Redesigning a minibinder against rRNA adenine N(6)-methyltransferase

The target, rRNA adenine N(6)-methyltransferase: MLQKEVVDRMAAGPGSKVYGRLSVMLQAYCQVTSLFVVPPGAFRPPPKVDSAVVRLVPRDPASIGINDHRRFAEVVKAAFGQRRKTLRNALNNVVSAEQFIAAGVRPDARAAQLDVAEFVALAPAS

The starting binder, 66 residues long: RIKLTEEIKEEIKKEGKKVKKDASPSEVMKHFLAALSKLAKKTGKPLSLSEEDLLELMDIFLENLN

Predicted complex (target, then binder):
């Protein structure tokens, strides 16, 4: 059981205000299902914020395509480290122009606009 | 909120070394979640990790795959 805010970030999709690095990293490896919210009054002592129950089911590797876990983590970290910048700028010296083309990802997009599969495509095997 | 100590980071490193670097994503995540569960049991409390702490532990884990 986790804070609702953290669970919301785990489960967020592209374009959401809360979509970020945690969203991509968790969803790349797991199916994330938010089951229900637990209000503070259900605990003793009560926390100051809502809690939520989340289900994490590891994903089928054939459906994900991550071959180099460290590379994938590096690309996602760099993209969200400068989320206000275009991916071309945020991933300068991390992902080449050829890799953007191969992935079918626009270099002028921003990290919050890409889904998990697009991030996986940017970080093929080392 | 649990403070990331060197002891916690070393425990995550050890768990990562049990997993091959070419393991499937599902195998990687199963071991990572098991490691977090062990840490929760050791402290006797649910882990109250910030998003950044959780991401740092994931980084350490993935960097130390065997």
């Amino acid at each position: 059981m986790l804070q609702k805010e953290v669970v919301d970030r785990m489960a967020a999709g592209p374009g959401s205000k809360v979509y970020g690095r945690l969203s991509v990293m968790l969803q790349a490896y797991c199916q994330v299902t938010s089951l229900f919210v637990v209000p503070p009054g259900a605990f003793r002592p009560p926390p100051k914020v809502d809690s939520a129950v989340v289900r994490l089911v590891p994903r089928d590797p054939a459906s994900i395509g991550i071959n180099d876990h460290r590379r994938f983590a590096e690309v996602v970290k760099a993209a969200f480290g400068q989320r206000r910048k275009t991916l071309r700028n945020a991933l300068n010296n991390v992902v080449s122009a050829e890799q953007f083309i191969a992935a079918g990802v626009r270099p002028d997009a921003r990290a919050a606009q890409l889904d998990v599969a697009e991030f996986v495509a940017l970080a093929p095997a080392s | 909120r649990i403070k990331l100590t060197e002891e916690i980071k070393e425990e995550i490193k050890k768990e990562g070394k049990k997993v091959k670097k070419d393991a499937s994503p599902s195998e990687v995540m199963k071991h990572f979640l098991a490691a977090l569960s062990k840490l929760a049991k050791k402290t006797g409390k649910p882990l109250s990790l910030s998003e950044e702490d959780l991401l740092e532990l994931m980084d350490i884990f993935l960097e130390n795959l065997n």

The site is largely nonpolar, with polar edges. The binder's second helix lies against target Tyr29, Cys30 and Leu56, the loop carrying Pro58, Pro61 and Ile64, and His69. Its third helix covers target Leu22, Met25 and Leu26 and forms salt bridges to Arg9, Arg21 and Lys77. All structures and binding outcomes here are predictions, with no measured affinities behind them.

Round 1. The binder mutations K21Y, S26L and L65T are together disfavored by the calculation. Originally, binder Ser26 rests against target Pro58 and Pro61, Leu65 lies on target His69, and Lys21 grazes that histidine. The mutant cannot be placed reliably, so the loss cannot be traced to any one contact.

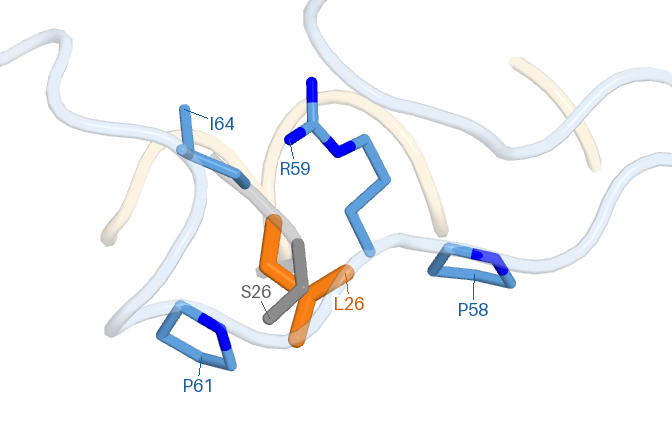
S26L is shown near target Pro58, Arg59, Pro61 and Ile64, with the old side chain gray, the new one orange and target residues blue. Here and below, any dashes link polar atoms that lie close in one sampled model; the description keeps to bonds found in a majority of the models.

Round 2. K21M leaves computed binding about the same. The methionine meets target Arg70, as do new backbone hydrogen bonds from binder Leu62 and Glu63, while binder Ser26 leaves target Pro58. New contacts need not bring a net gain, and the starting design stays.

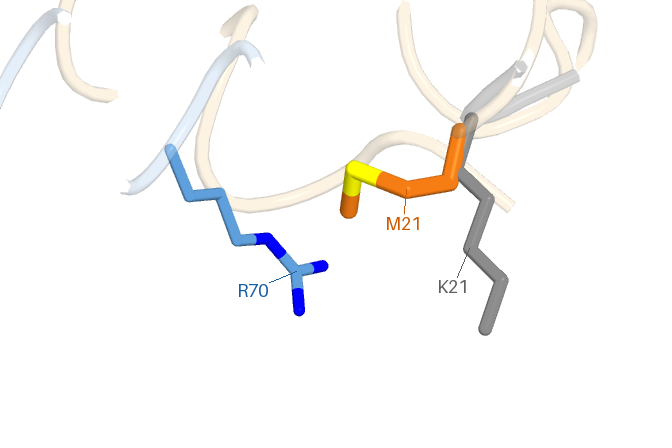
K21M is shown beside target Arg70.

Round 3. With M29G, the modelled interaction gets stronger. Binder Met29, in the second helix, pressed against target Tyr29 and Cys30, whereas glycine only brushes the target. Despite a few lost contacts nearby, binder Ser26 gains a hydrogen bond to the backbone of target Arg59, and binder Leu33 reaches target Cys30 and Val57. Removing the side chain probably lets the helix settle closer. M29G is carried forward.

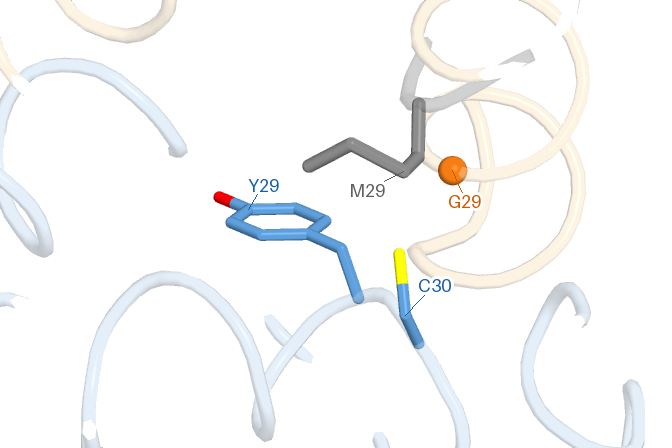
M29G is shown with target Tyr29 and Cys30.

Round 4. The combination D22N, S48D and M58I is predicted to stabilize the complex. Binder Asp48 now skims the target's first three residues, and binder Arg1 gains a hydrogen bond to target Gln3. Binder Ile58 keeps target Met25 but loses Leu26, while position 22 makes no lasting contact either way. No single mutation can be credited, and all three enter the best design so far.

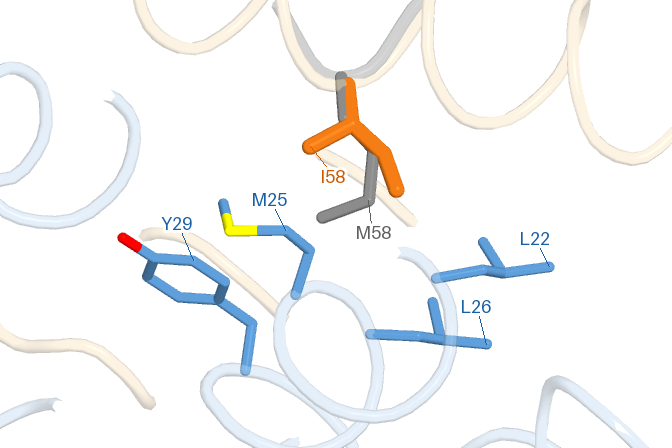
M58I is shown among target Leu22, Met25, Leu26 and Tyr29.

Round 5. After G29M, L47I and D48S, computed binding goes down sharply. Binder Met29 returns to target Tyr29 and Cys30, and the hydrogen bonds to target Arg59 and Gln3 vanish, as does binder Leu33's contact with target Cys30. This largely reverses round 3 and suggests that bulk props the helix away, although the two loop mutations may contribute. None is kept.

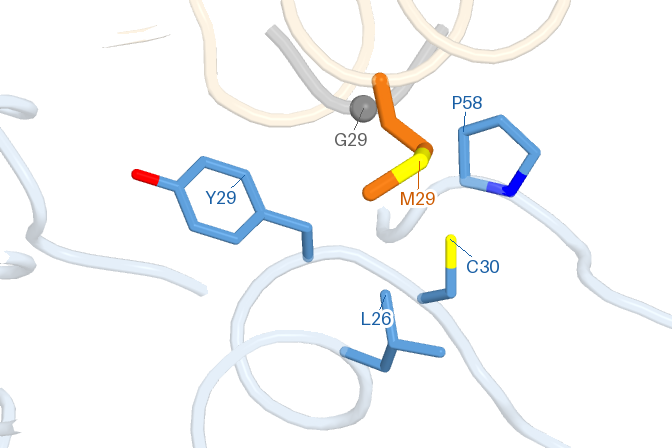
G29M is shown with target Leu26, Tyr29, Cys30 and Pro58.

Round 6. L4V makes no appreciable difference to the modelled interaction. Neither side chain holds a contact with the target from this binder loop, so Leu4 remains.

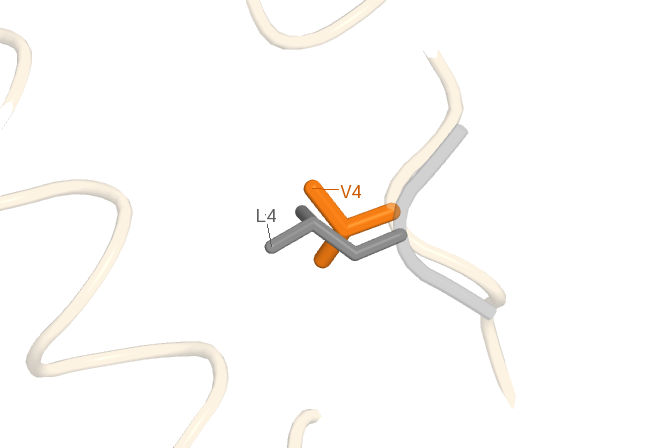
L4V is shown with no target residue near enough to draw.

Round 7. The variant carrying R1V, L49P and L54W is expected to be a weaker binder. Binder Val1 cannot make arginine's hydrogen bond to target Gln3, and Pro49, like leucine, only grazes target Leu2 and Val6. Binder Trp54 adds target Leu56 to the existing Met10 and Leu22 contacts. The lost bond, a stiffer loop or the bulky ring could each be responsible, and the set is dropped.

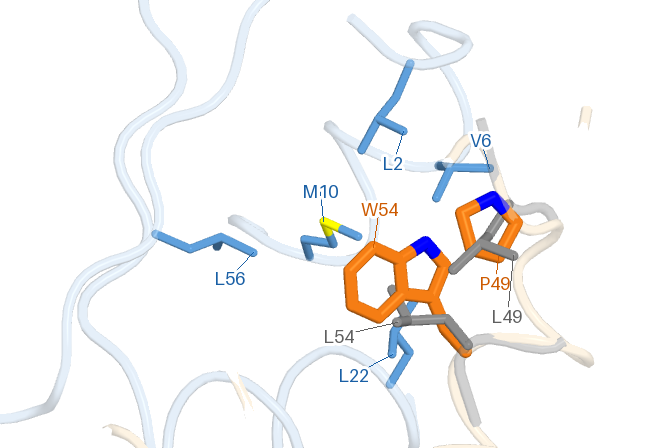
L54W and L49P are shown with target Leu2, Val6, Met10, Leu22 and Leu56.

Round 8. P25Y, L33W and L65Y are strongly disfavored by the calculation. Binder Tyr25 reaches more of the target than proline did, including Ala28 and Phe72, and binder Tyr65 hydrogen-bonds to the backbone of target His69. But where binder Leu33 fitted against target Cys30, Leu56, Val57 and Pro58, tryptophan retains only Leu56. The rings may be too large for a close fit, though their effects are not separated. All are discarded.

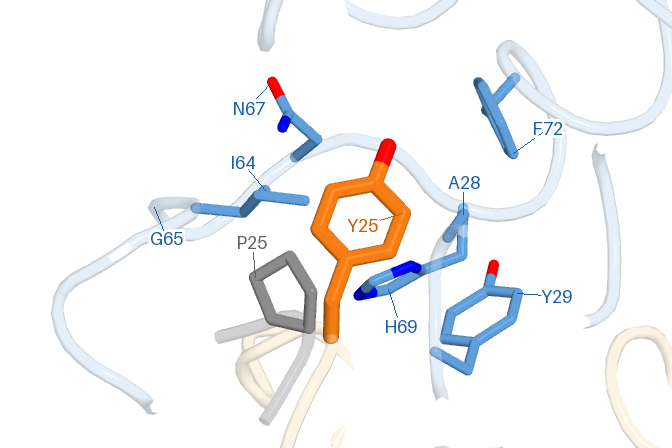
P25Y is shown amid target residues including Ala28, Tyr29, Ile64, His69 and Phe72.

Round 9. V28Y is predicted to destabilize the complex greatly. Tyrosine touches the same target residues as valine, Tyr29 and His69. Elsewhere, binder Ser26 loses its hydrogen bond, Leu54 loses target Met10, and binder Leu62 loses target Tyr29. Such scattered losses suggest that the larger side chain shifts both contacting helices. Binder Val28 is retained.

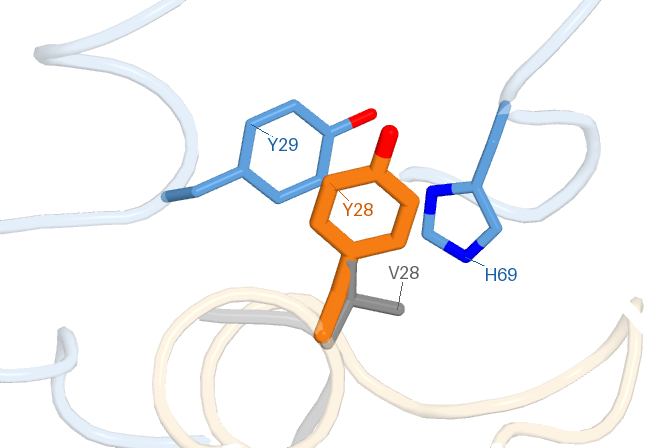
V28Y is shown beside target Tyr29 and His69.

Round 10. With D48N, computed binding holds about level. Of the target's first three residues, asparagine brushes only Gln3. Binder Arg1 loses its hydrogen bond, and contacts with target Ile64 and Met10 lapse. The negative charge seems dispensable, but binder Asp48 stays.

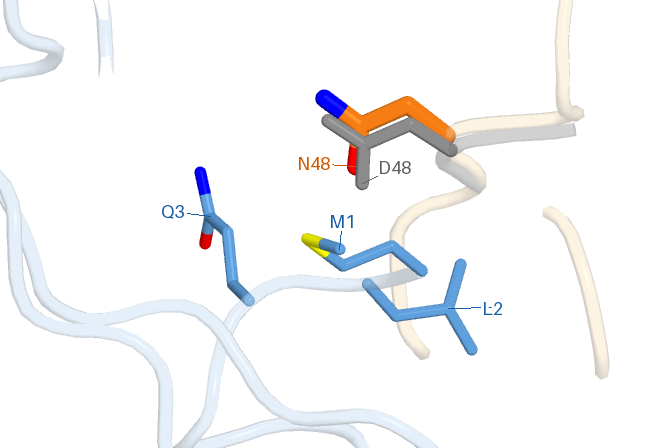
D48N is shown near target Met1, Leu2 and Gln3.

Round 11. R1Q is favored by the calculation. Binder Arg1 hydrogen-bonded to target Gln3, whereas glutamine makes only a glancing contact, so the contacts do not explain the gain. The mutation joins the best design so far.

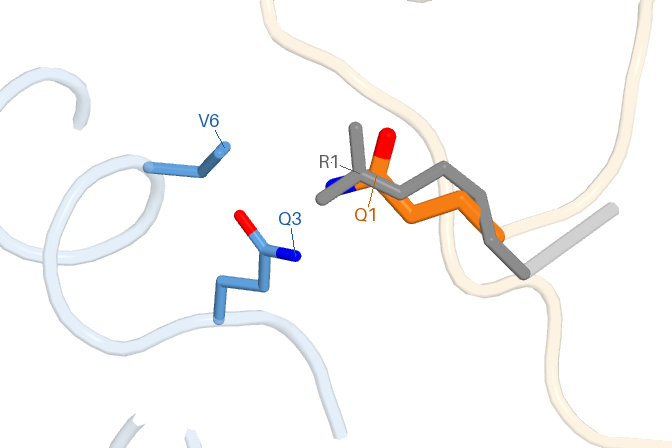
R1Q is shown with target Gln3 and Val6.

Round 12. Under D48Q, I58E and L65Y, the modelled interaction gets much weaker. No dependable bound arrangement emerges. Binder Ile58 had rested on target Met25, and burying a carboxylate in that nonpolar patch is a plausible cost. However, L65Y, beside target His69, also appeared in round 8, so the cause is uncertain. The set is not adopted.

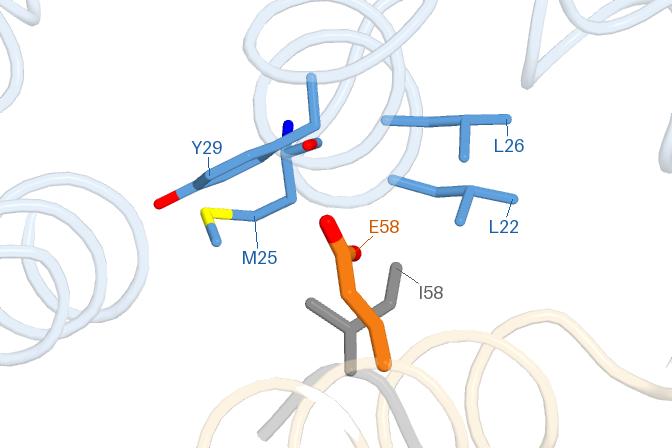
I58E is shown with target Leu22, Met25, Leu26 and Tyr29.

Round 13. I58M leaves predicted binding essentially unchanged. Methionine keeps target Met25 and regains Leu26, so the patch appears to accept either nonpolar side chain. This also hints that M58I did not drive the gain in round 4. The best design so far keeps Ile58.

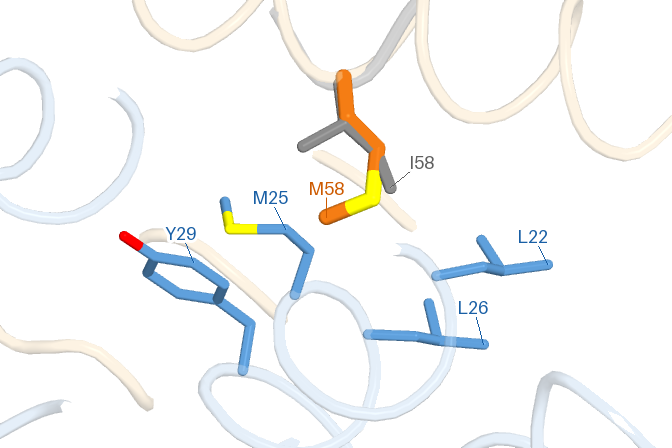
I58M is shown beside target Leu22, Met25, Leu26 and Tyr29.

Round 14. When K14E, D53G and I58M are combined, computed binding goes up. Binder Met58 again spans target Met25 and Leu26, and binder Gln1 settles against target Gln3. Binder positions 14 and 53, in the first and third helices, have no persistent target contact before or after. Since I58M alone was neutral, the other mutations probably contribute indirectly, by a route the contacts do not reveal. All three are kept.

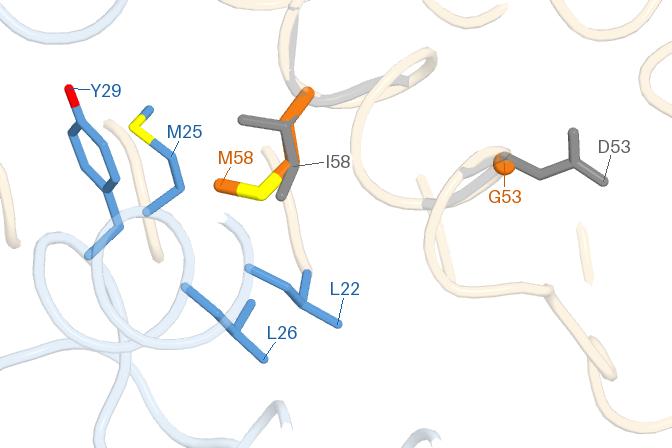
I58M and D53G are shown with target Leu22, Met25, Leu26 and Tyr29.

Round 15. The calculation is indifferent to N66Q. The binder's last residue has no stable partner on the target in either form, and although binder Ser26 slips off target Pro61, little follows from it. The mutation is left out.

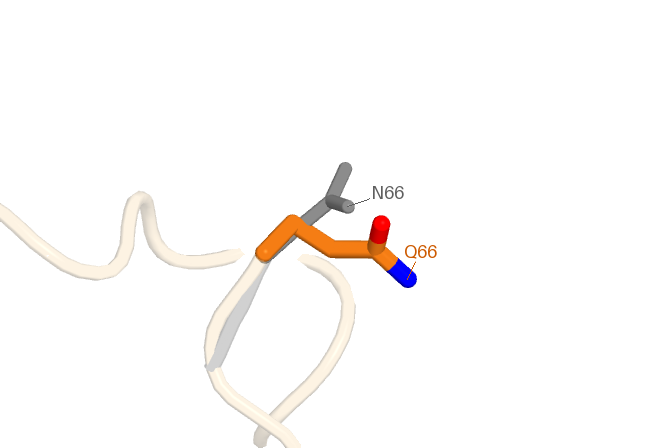
N66Q is shown with no target residue within drawing range.

Round 16. The K13R variant is expected to bind about as well as the best design so far. The exchange preserves a positive charge in the binder's first helix, where neither residue engages the target. Binder Lys13 stays.

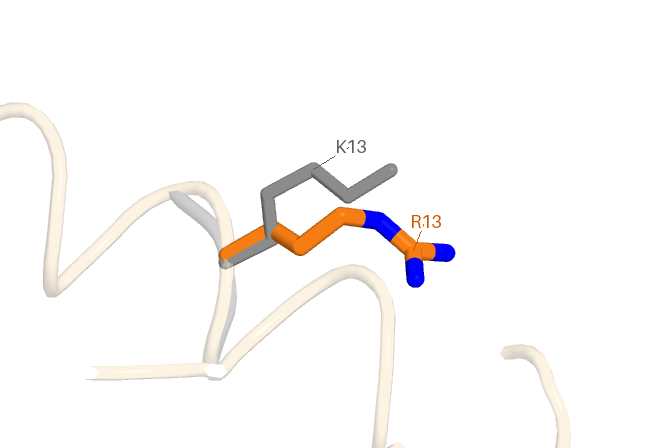
K13R is shown without target residues, none being close enough.

The best design overall comes from round 14 and is expected to be a much stronger binder than the start, with a confidently modelled interface. It carries R1Q, K14E, D22N, M29G, S48D and D53G.

Its sequence: QIKLTEEIKEEIKEEGKKVKKNASPSEVGKHFLAALSKLAKKTGKPLDLSEEGLLELMDIFLENLN

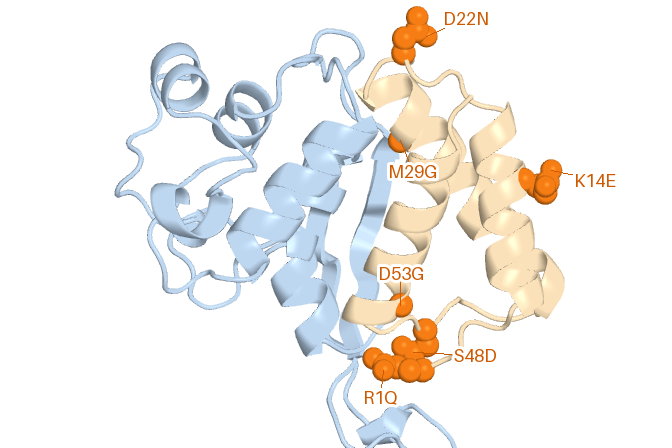
The final complex is shown with the target pale blue, the binder pale orange and side chains that differ from the start as orange spheres.

For this target, the predictions favor two closely seated helices. On the binder's second helix they favor glycine at 29 and compact valine at 28, the latter against target Tyr29 and His69. Binder Pro25 also meets target Tyr29, binder Ser26 hydrogen-bonds to the backbone of target Arg59, and binder Leu33 covers target Cys30 and Leu56 through Pro58.

On the third helix, binder Leu54, Leu55, Leu62 and either methionine or isoleucine at 58 cover the nonpolar surface around target Met10, Leu22, Met25 and Tyr29. Binder Glu51 and Asp59 pair with target Arg9 and Arg21, although neither acid was varied. At the binder's ends, glutamine is preferred to arginine beside target Gln3, and binder Leu65 rests on target His69.

The predictions argue against methionine at binder position 29 and tyrosine at 28. Less certainly, because these were tested only in combinations, they discourage large aromatics at 25, 33, 54 and 65 and a negative charge at 58. A close fit appears to matter more here than side chains that reach additional residues.